Biochemist: How does a binder cover an exposed hydrophobic patch while satisfying the acidic side chains and backbone groups around it? That is the problem at this site on a type II toxin-antitoxin system RelE/ParE family toxin from Pseudomonadota.

The target sequence is MPSSIESALFRKLEILDAAQAESDLRIPPGNRFEHLEGNLKGWCSIRVNKQYRLIFQWVDGVALNTYLDPHRY

The starting 76-residue minibinder is SALKEKAIELIVNYPAKRFPEIPVEEIRRVAEELFNEYERENGASPTDEDGYKQMLAQGAMRVKRKLKKIAAALAQ

Structural biologist: All structures and binding changes here are computed predictions for each variant, not measurements. A target helix presents hydrophobic I5, L9, F10 and L13 alongside acidic E6, E14 and D17, while neighbouring strands supply Y52, Y67, L68 and P70. The binder meets this surface with its first and third helices. Each variant is compared with the parent sequence, meaning the best design up to that point.

Biochemist: What does R18K do in the binder's first helix?

Structural biologist: It outperforms the starting design in silico and becomes the parent sequence. Arginine and lysine both form a salt bridge with target E14. Elsewhere, binder A57 gains contact with target L68, and binder R65 loses a hydrogen bond to the backbone of target A63. With the charge pairing unchanged, the contacts offer no clear explanation.

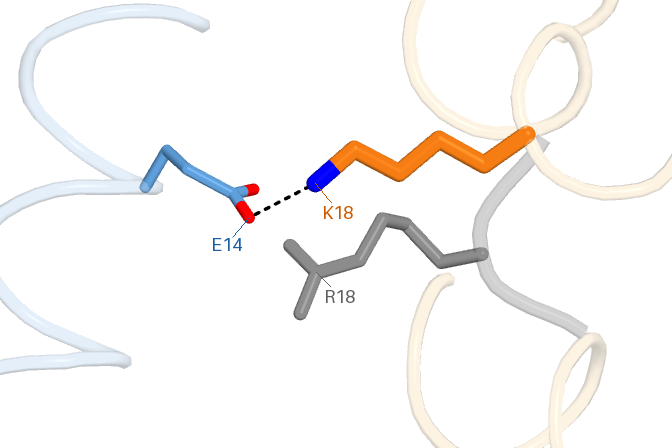
R18K beside target E14, with the old side chain in gray, the new one in orange and target residues in blue. The close-ups each come from a single predicted structure, whose polar contacts are dashed; a bond that most other predictions lack is treated as absent in the text.

Biochemist: And D50Y, in the third helix?

Structural biologist: Predicted binding is stronger, so the substitution is kept. Aspartate hydrogen-bonds to target Y52. Tyrosine instead lies against target Y52 and P70, and hydrogen-bonds to target Y67 and the backbone of L68. A ring with a polar tip plausibly suits these strands, which offer both nonpolar surface and polar partners. The gain comes despite losses elsewhere, including the salt bridge from binder K64 to target D17.

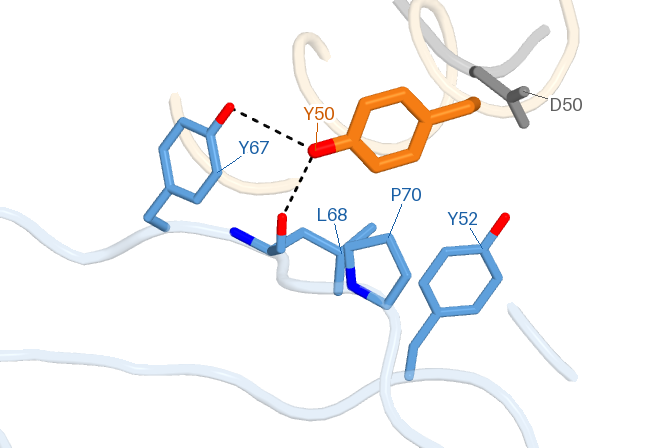
D50Y with target Y52, Y67, L68 and P70.

Biochemist: What happens with Y50Q at that same position?

Structural biologist: The variant is predicted to bind far more weakly, and tyrosine stays. Glutamine can form hydrogen bonds but lacks the ring that rests on target Y52 and P70. That loss may matter, but the binder cannot be placed reliably, so there are no new contacts to interpret.

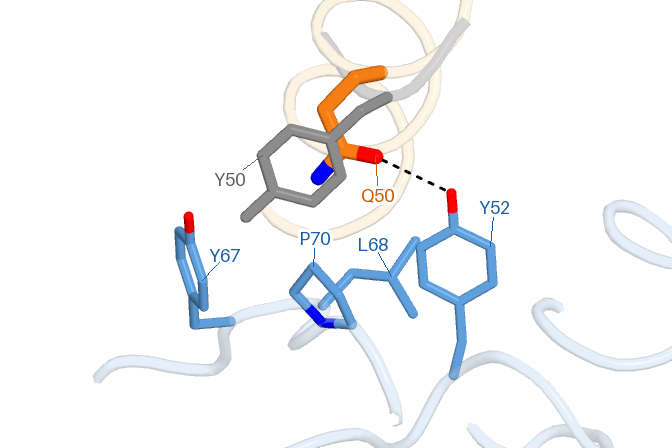
Y50Q with target Y52, Y67, L68 and P70.

Biochemist: Farther along the third helix, how does M61R fare?

Structural biologist: It underperforms in silico and is set aside. Methionine sits against target L13 and L16. Arginine still touches L13 and adds a salt bridge to target D17, with hydrogen bonds to target T66 and the backbone of A63, but it leaves L16. The added polar contacts may not repay the cost of stripping water from a charged group beside leucines.

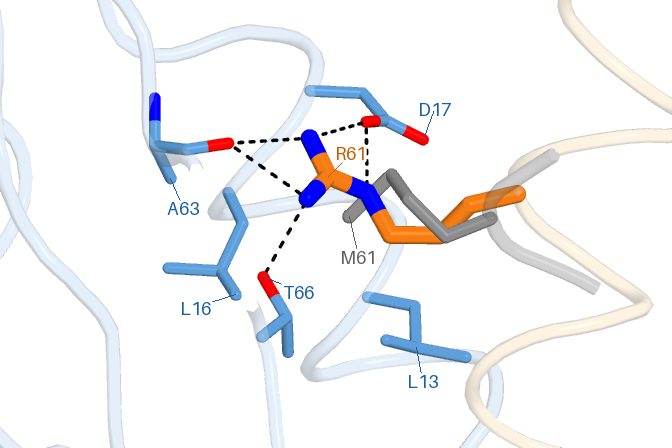
M61R with target L13, L16, D17, A63 and T66.

Biochemist: What about removing a side chain with K18G?

Structural biologist: Predicted binding is essentially unchanged, and the parent sequence keeps lysine. Glycine gives up the salt bridge to target E14 and makes no lasting contact of its own. That suggests the bridge contributes little, and leaves lysine's advantage over arginine unexplained.

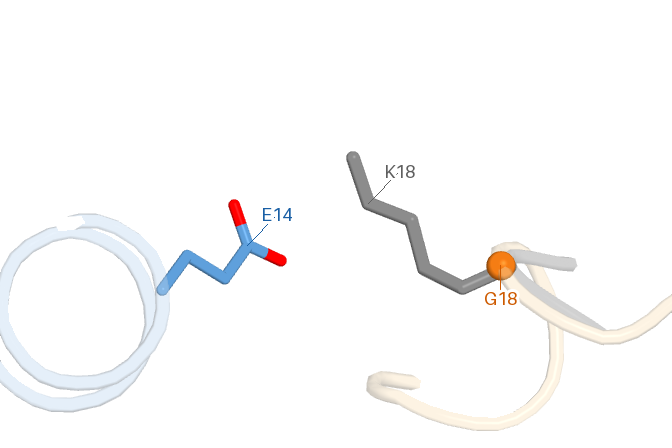
K18G beside target E14.

Biochemist: How does L56S, in the third helix, compare?

Structural biologist: It is expected to be a much weaker binder and is dropped. Leucine nestles against target E6, L9 and F10, in the middle of the helical patch. The serine variant yields no trustworthy arrangement of the complex. A small polar side chain presumably cannot replace leucine's hydrophobic coverage.

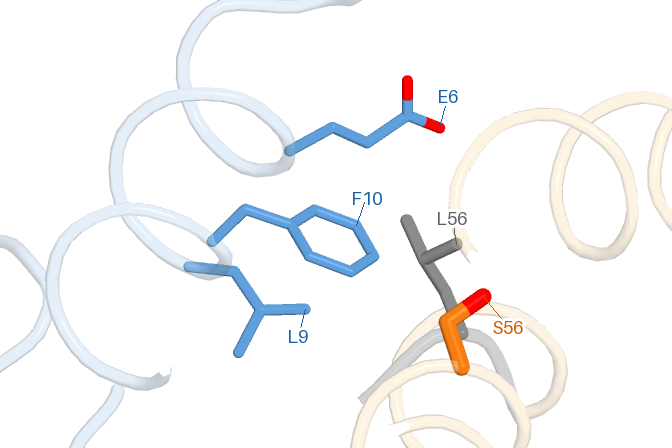
L56S with target E6, L9 and F10.

Biochemist: Back at binder position 50, what does Y50V do?

Structural biologist: It underperforms by a wide margin in silico, so tyrosine remains. The binder's placement is again too uncertain to read contacts from. Valine cannot reproduce tyrosine's hydrogen bonds to target Y67 and the L68 backbone, and its branching near the main chain is less favorable in a helix. Hydrophobicity alone seems insufficient here.

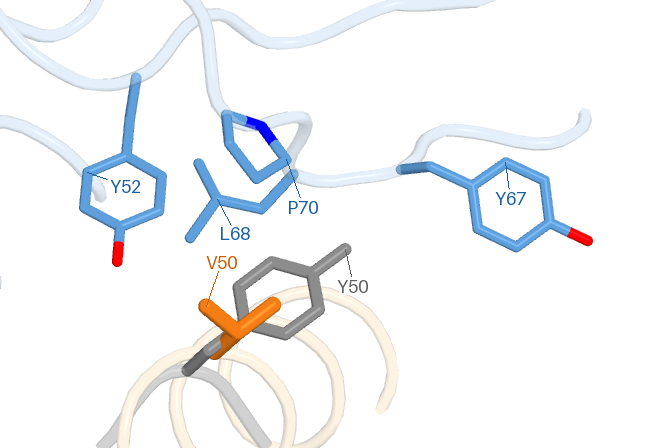
Y50V with target Y52, Y67, L68 and P70.

Biochemist: And Q54N, one helical turn along?

Structural biologist: Predicted binding is weaker, and glutamine is retained. It rests against target Y67 and L68 and hydrogen-bonds to the L68 backbone. Asparagine, shorter by a methylene, keeps the L68 interactions but no longer reaches Y67. Binder K18 and K64 also lose contacts with target E14. Reduced coverage of target Y67 is a plausible cause, since the hydrogen bond survives.

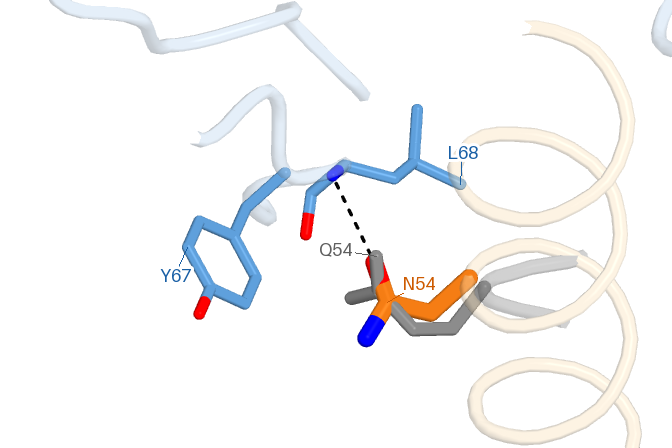
Q54N with target Y67 and L68.

Biochemist: What is the effect of I11V in the first helix?

Structural biologist: This variant is predicted to bind more tightly and becomes the parent sequence. Isoleucine touches target F10, whereas valine has no consistent target contact in this structure. However, binder P15 now meets target F10, binder K18 leans on target E14, and binder Q58 hydrogen-bonds to the backbone of target T66. Other contacts lapse, including binder M61 with target L16. The smaller side chain may let the helices settle differently against the target.

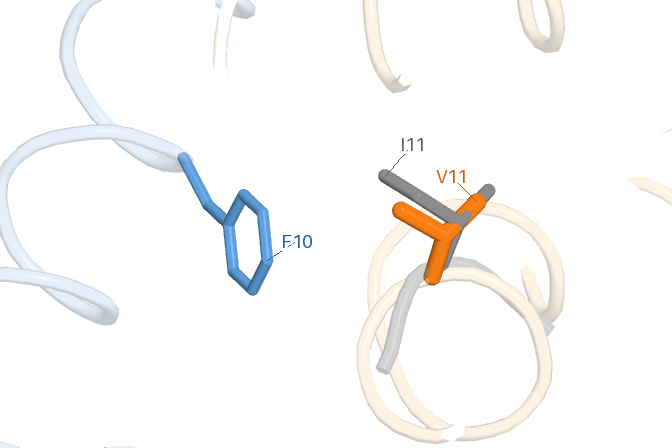
I11V beside target F10.

Biochemist: How about K53L in the third helix?

Structural biologist: It is expected to help, and it is carried forward. Both lysine and leucine lie against target I5 and Y52, but leucine does so without bringing a charge to that largely nonpolar surface, which may explain the gain. Nearby, binder E49 gains a hydrogen bond to target Y52, and binder Y50 adds packing against target L68.

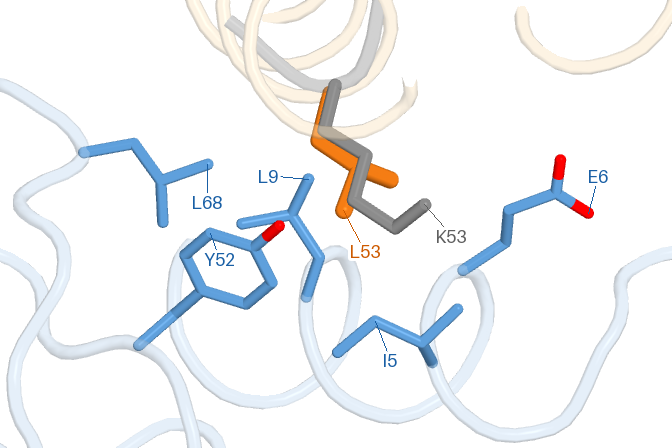
K53L with target I5, E6, L9, Y52 and L68.

Biochemist: On this parent sequence, what does Y50N do?

Structural biologist: It performs about equally in silico, and tyrosine is kept. Asparagine touches and hydrogen-bonds to target Y52, giving up tyrosine's reach to target Y67, L68 and P70. So a ring is not essential here. The contacts do not explain why asparagine is tolerated when glutamine and valine are not. Those variants lack I11V/K53L, so the surrounding sequence may matter as well as the side chain.

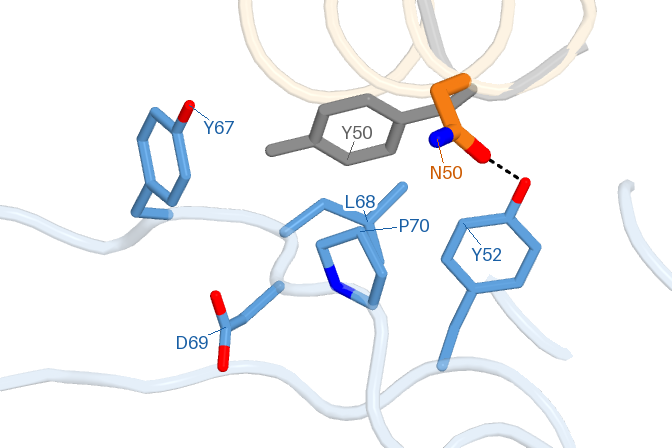
Y50N with target Y52, Y67, L68, D69 and P70.

Biochemist: What happens when Q54F replaces an amide with a ring?

Structural biologist: Predicted binding stays about level, so the parent sequence stands. Phenylalanine covers target Y67 and L68 as glutamine does, but cannot hydrogen-bond to the L68 backbone. Binder Y50 also loses its hydrogen bond to target Y67. Taken with Q54N, this suggests that reaching across both target residues matters more than the backbone hydrogen bond.

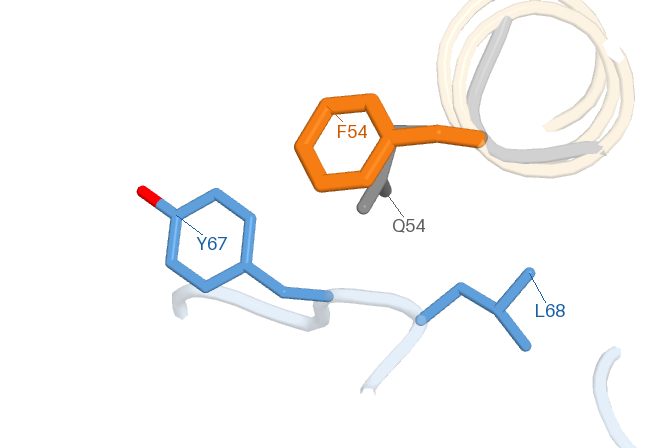
Q54F with target Y67 and L68.

Biochemist: And V11L in the first helix?

Structural biologist: That substitution is expected to hurt, and valine stays. In the current parent sequence, valine does touch target F10, while leucine finds no stable partner. Binder L56 loses target L9 and F10, and binder Y14 loses target P2, although new contacts appear, such as binder A60 with target F10. Since valine is favored over both isoleucine and leucine, extra bulk here may disturb the neighbouring packing.

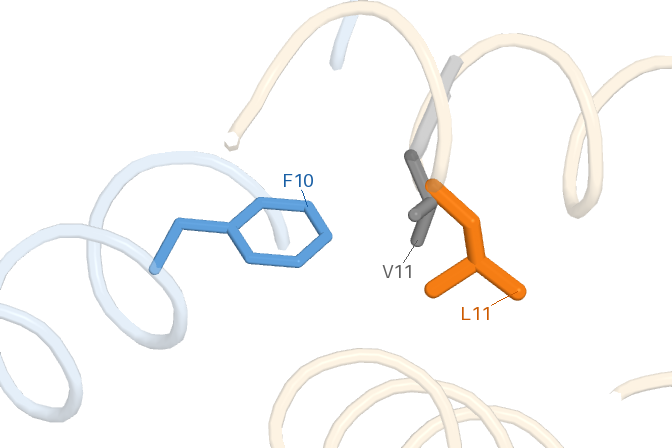
V11L beside target F10.

Biochemist: The binder has its own Y52, in the third helix. How does Y52K fare?

Structural biologist: The variant is predicted to bind more weakly and is not kept. Tyrosine lies along target E6 and hydrogen-bonds to it. Lysine could in principle pair with that acid, but makes no persistent target contact, and binder L56 loses touch with target L9. A flexible opposite charge appears to be a poor replacement for a well-placed ring.

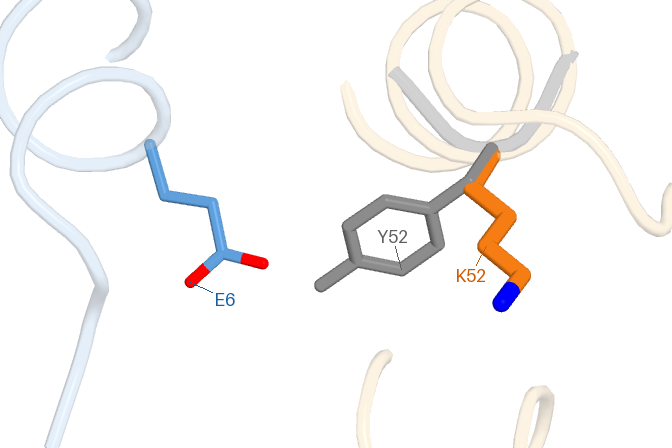
Binder Y52K beside target E6.

Biochemist: What does K6R do in the first helix?

Structural biologist: It makes no appreciable difference in silico, so lysine remains. Both side chains form a salt bridge with target E6, and arginine adds a hydrogen bond to the backbone of target M1. Chain ends are often mobile, which may be why that bond brings no evident benefit.

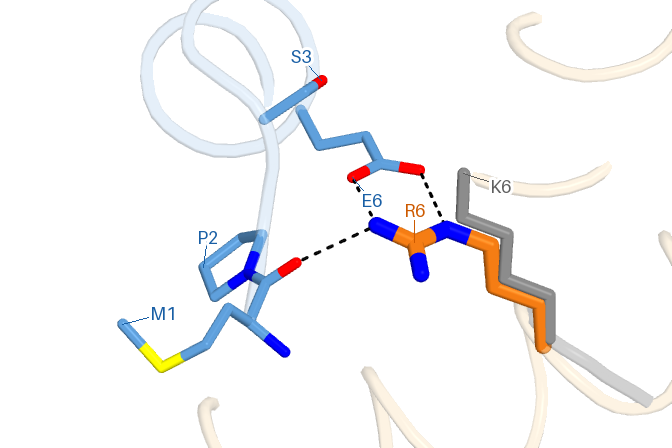
K6R with target M1, P2, S3 and E6.

Biochemist: What about L56Y in the third helix?

Structural biologist: Predicted binding is much weaker, and leucine stays. Tyrosine still meets target L9 and F10, but exchanges leucine's contact with target E6 for one with L13. Binder L10 loses target F10, binder Y14 loses target P2, and binder E49 loses its hydrogen bond to target Y52. The larger ring may push neighbouring parts of the interface apart. Together with L56S, this points to a need for a nonpolar side chain of about leucine's size.

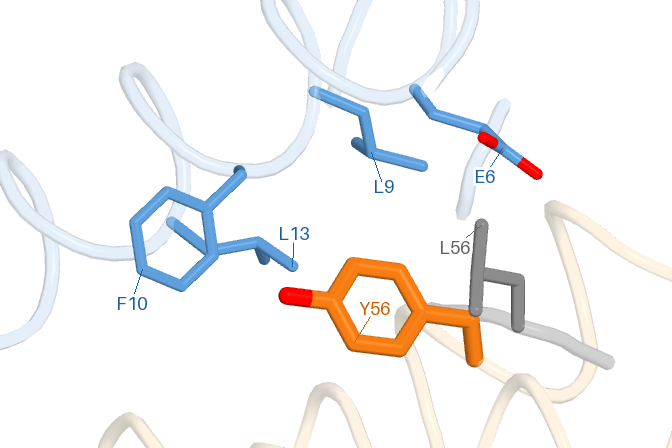
L56Y with target E6, L9, F10 and L13.

Biochemist: Which design comes out best overall?

Structural biologist: The one carrying I11V/R18K/D50Y/K53L. It is expected to be a far stronger binder than the starting design, and its interface is predicted with confidence.

Its sequence is SALKEKAIELVVNYPAKKFPEIPVEEIRRVAEELFNEYERENGASPTDEYGYLQMLAQGAMRVKRKLKKIAAALAQ

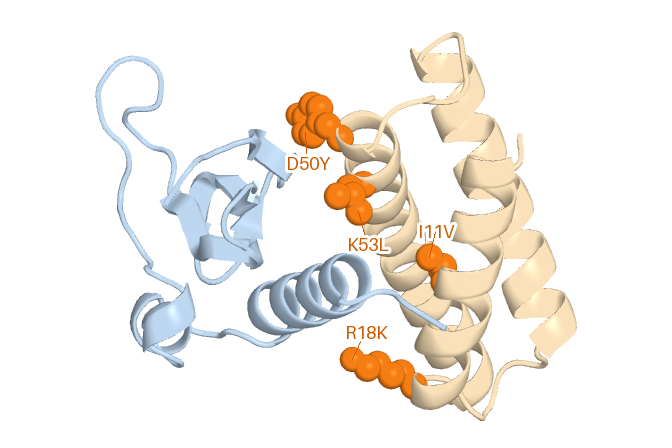
The whole final complex, with the target in pale blue, the binder in pale orange and the side chains of I11V/R18K/D50Y/K53L as orange spheres.

Biochemist: So what does this target want from a binder?

Structural biologist: The predictions favor a closely fitted hydrophobic face on the binder's third helix: L56 against target L9 and F10, L53 against target I5 and Y52, and M61 against target L13. Along the target's strands, they favor tyrosine at binder position 50, with asparagine comparable in the final sequence, and a side chain at binder position 54 long enough to reach target Y67, such as glutamine or phenylalanine. Binder Y52 suits target E6, and a compact valine at binder position 11 suits the space beside target F10.

Around the rim, binder K6, K18, K64 and K68 pair with the target's acids, although K18 appears dispensable and K64 and K68 are not varied. The predictions argue against positive charge at binder positions 52, 53 and 61, arginine at 18, extra bulk at 11, a shortened amide at 54, and aspartate at 50. Most strongly, they disfavor serine or tyrosine at 56 and, in the earlier parent sequence, glutamine or valine at 50.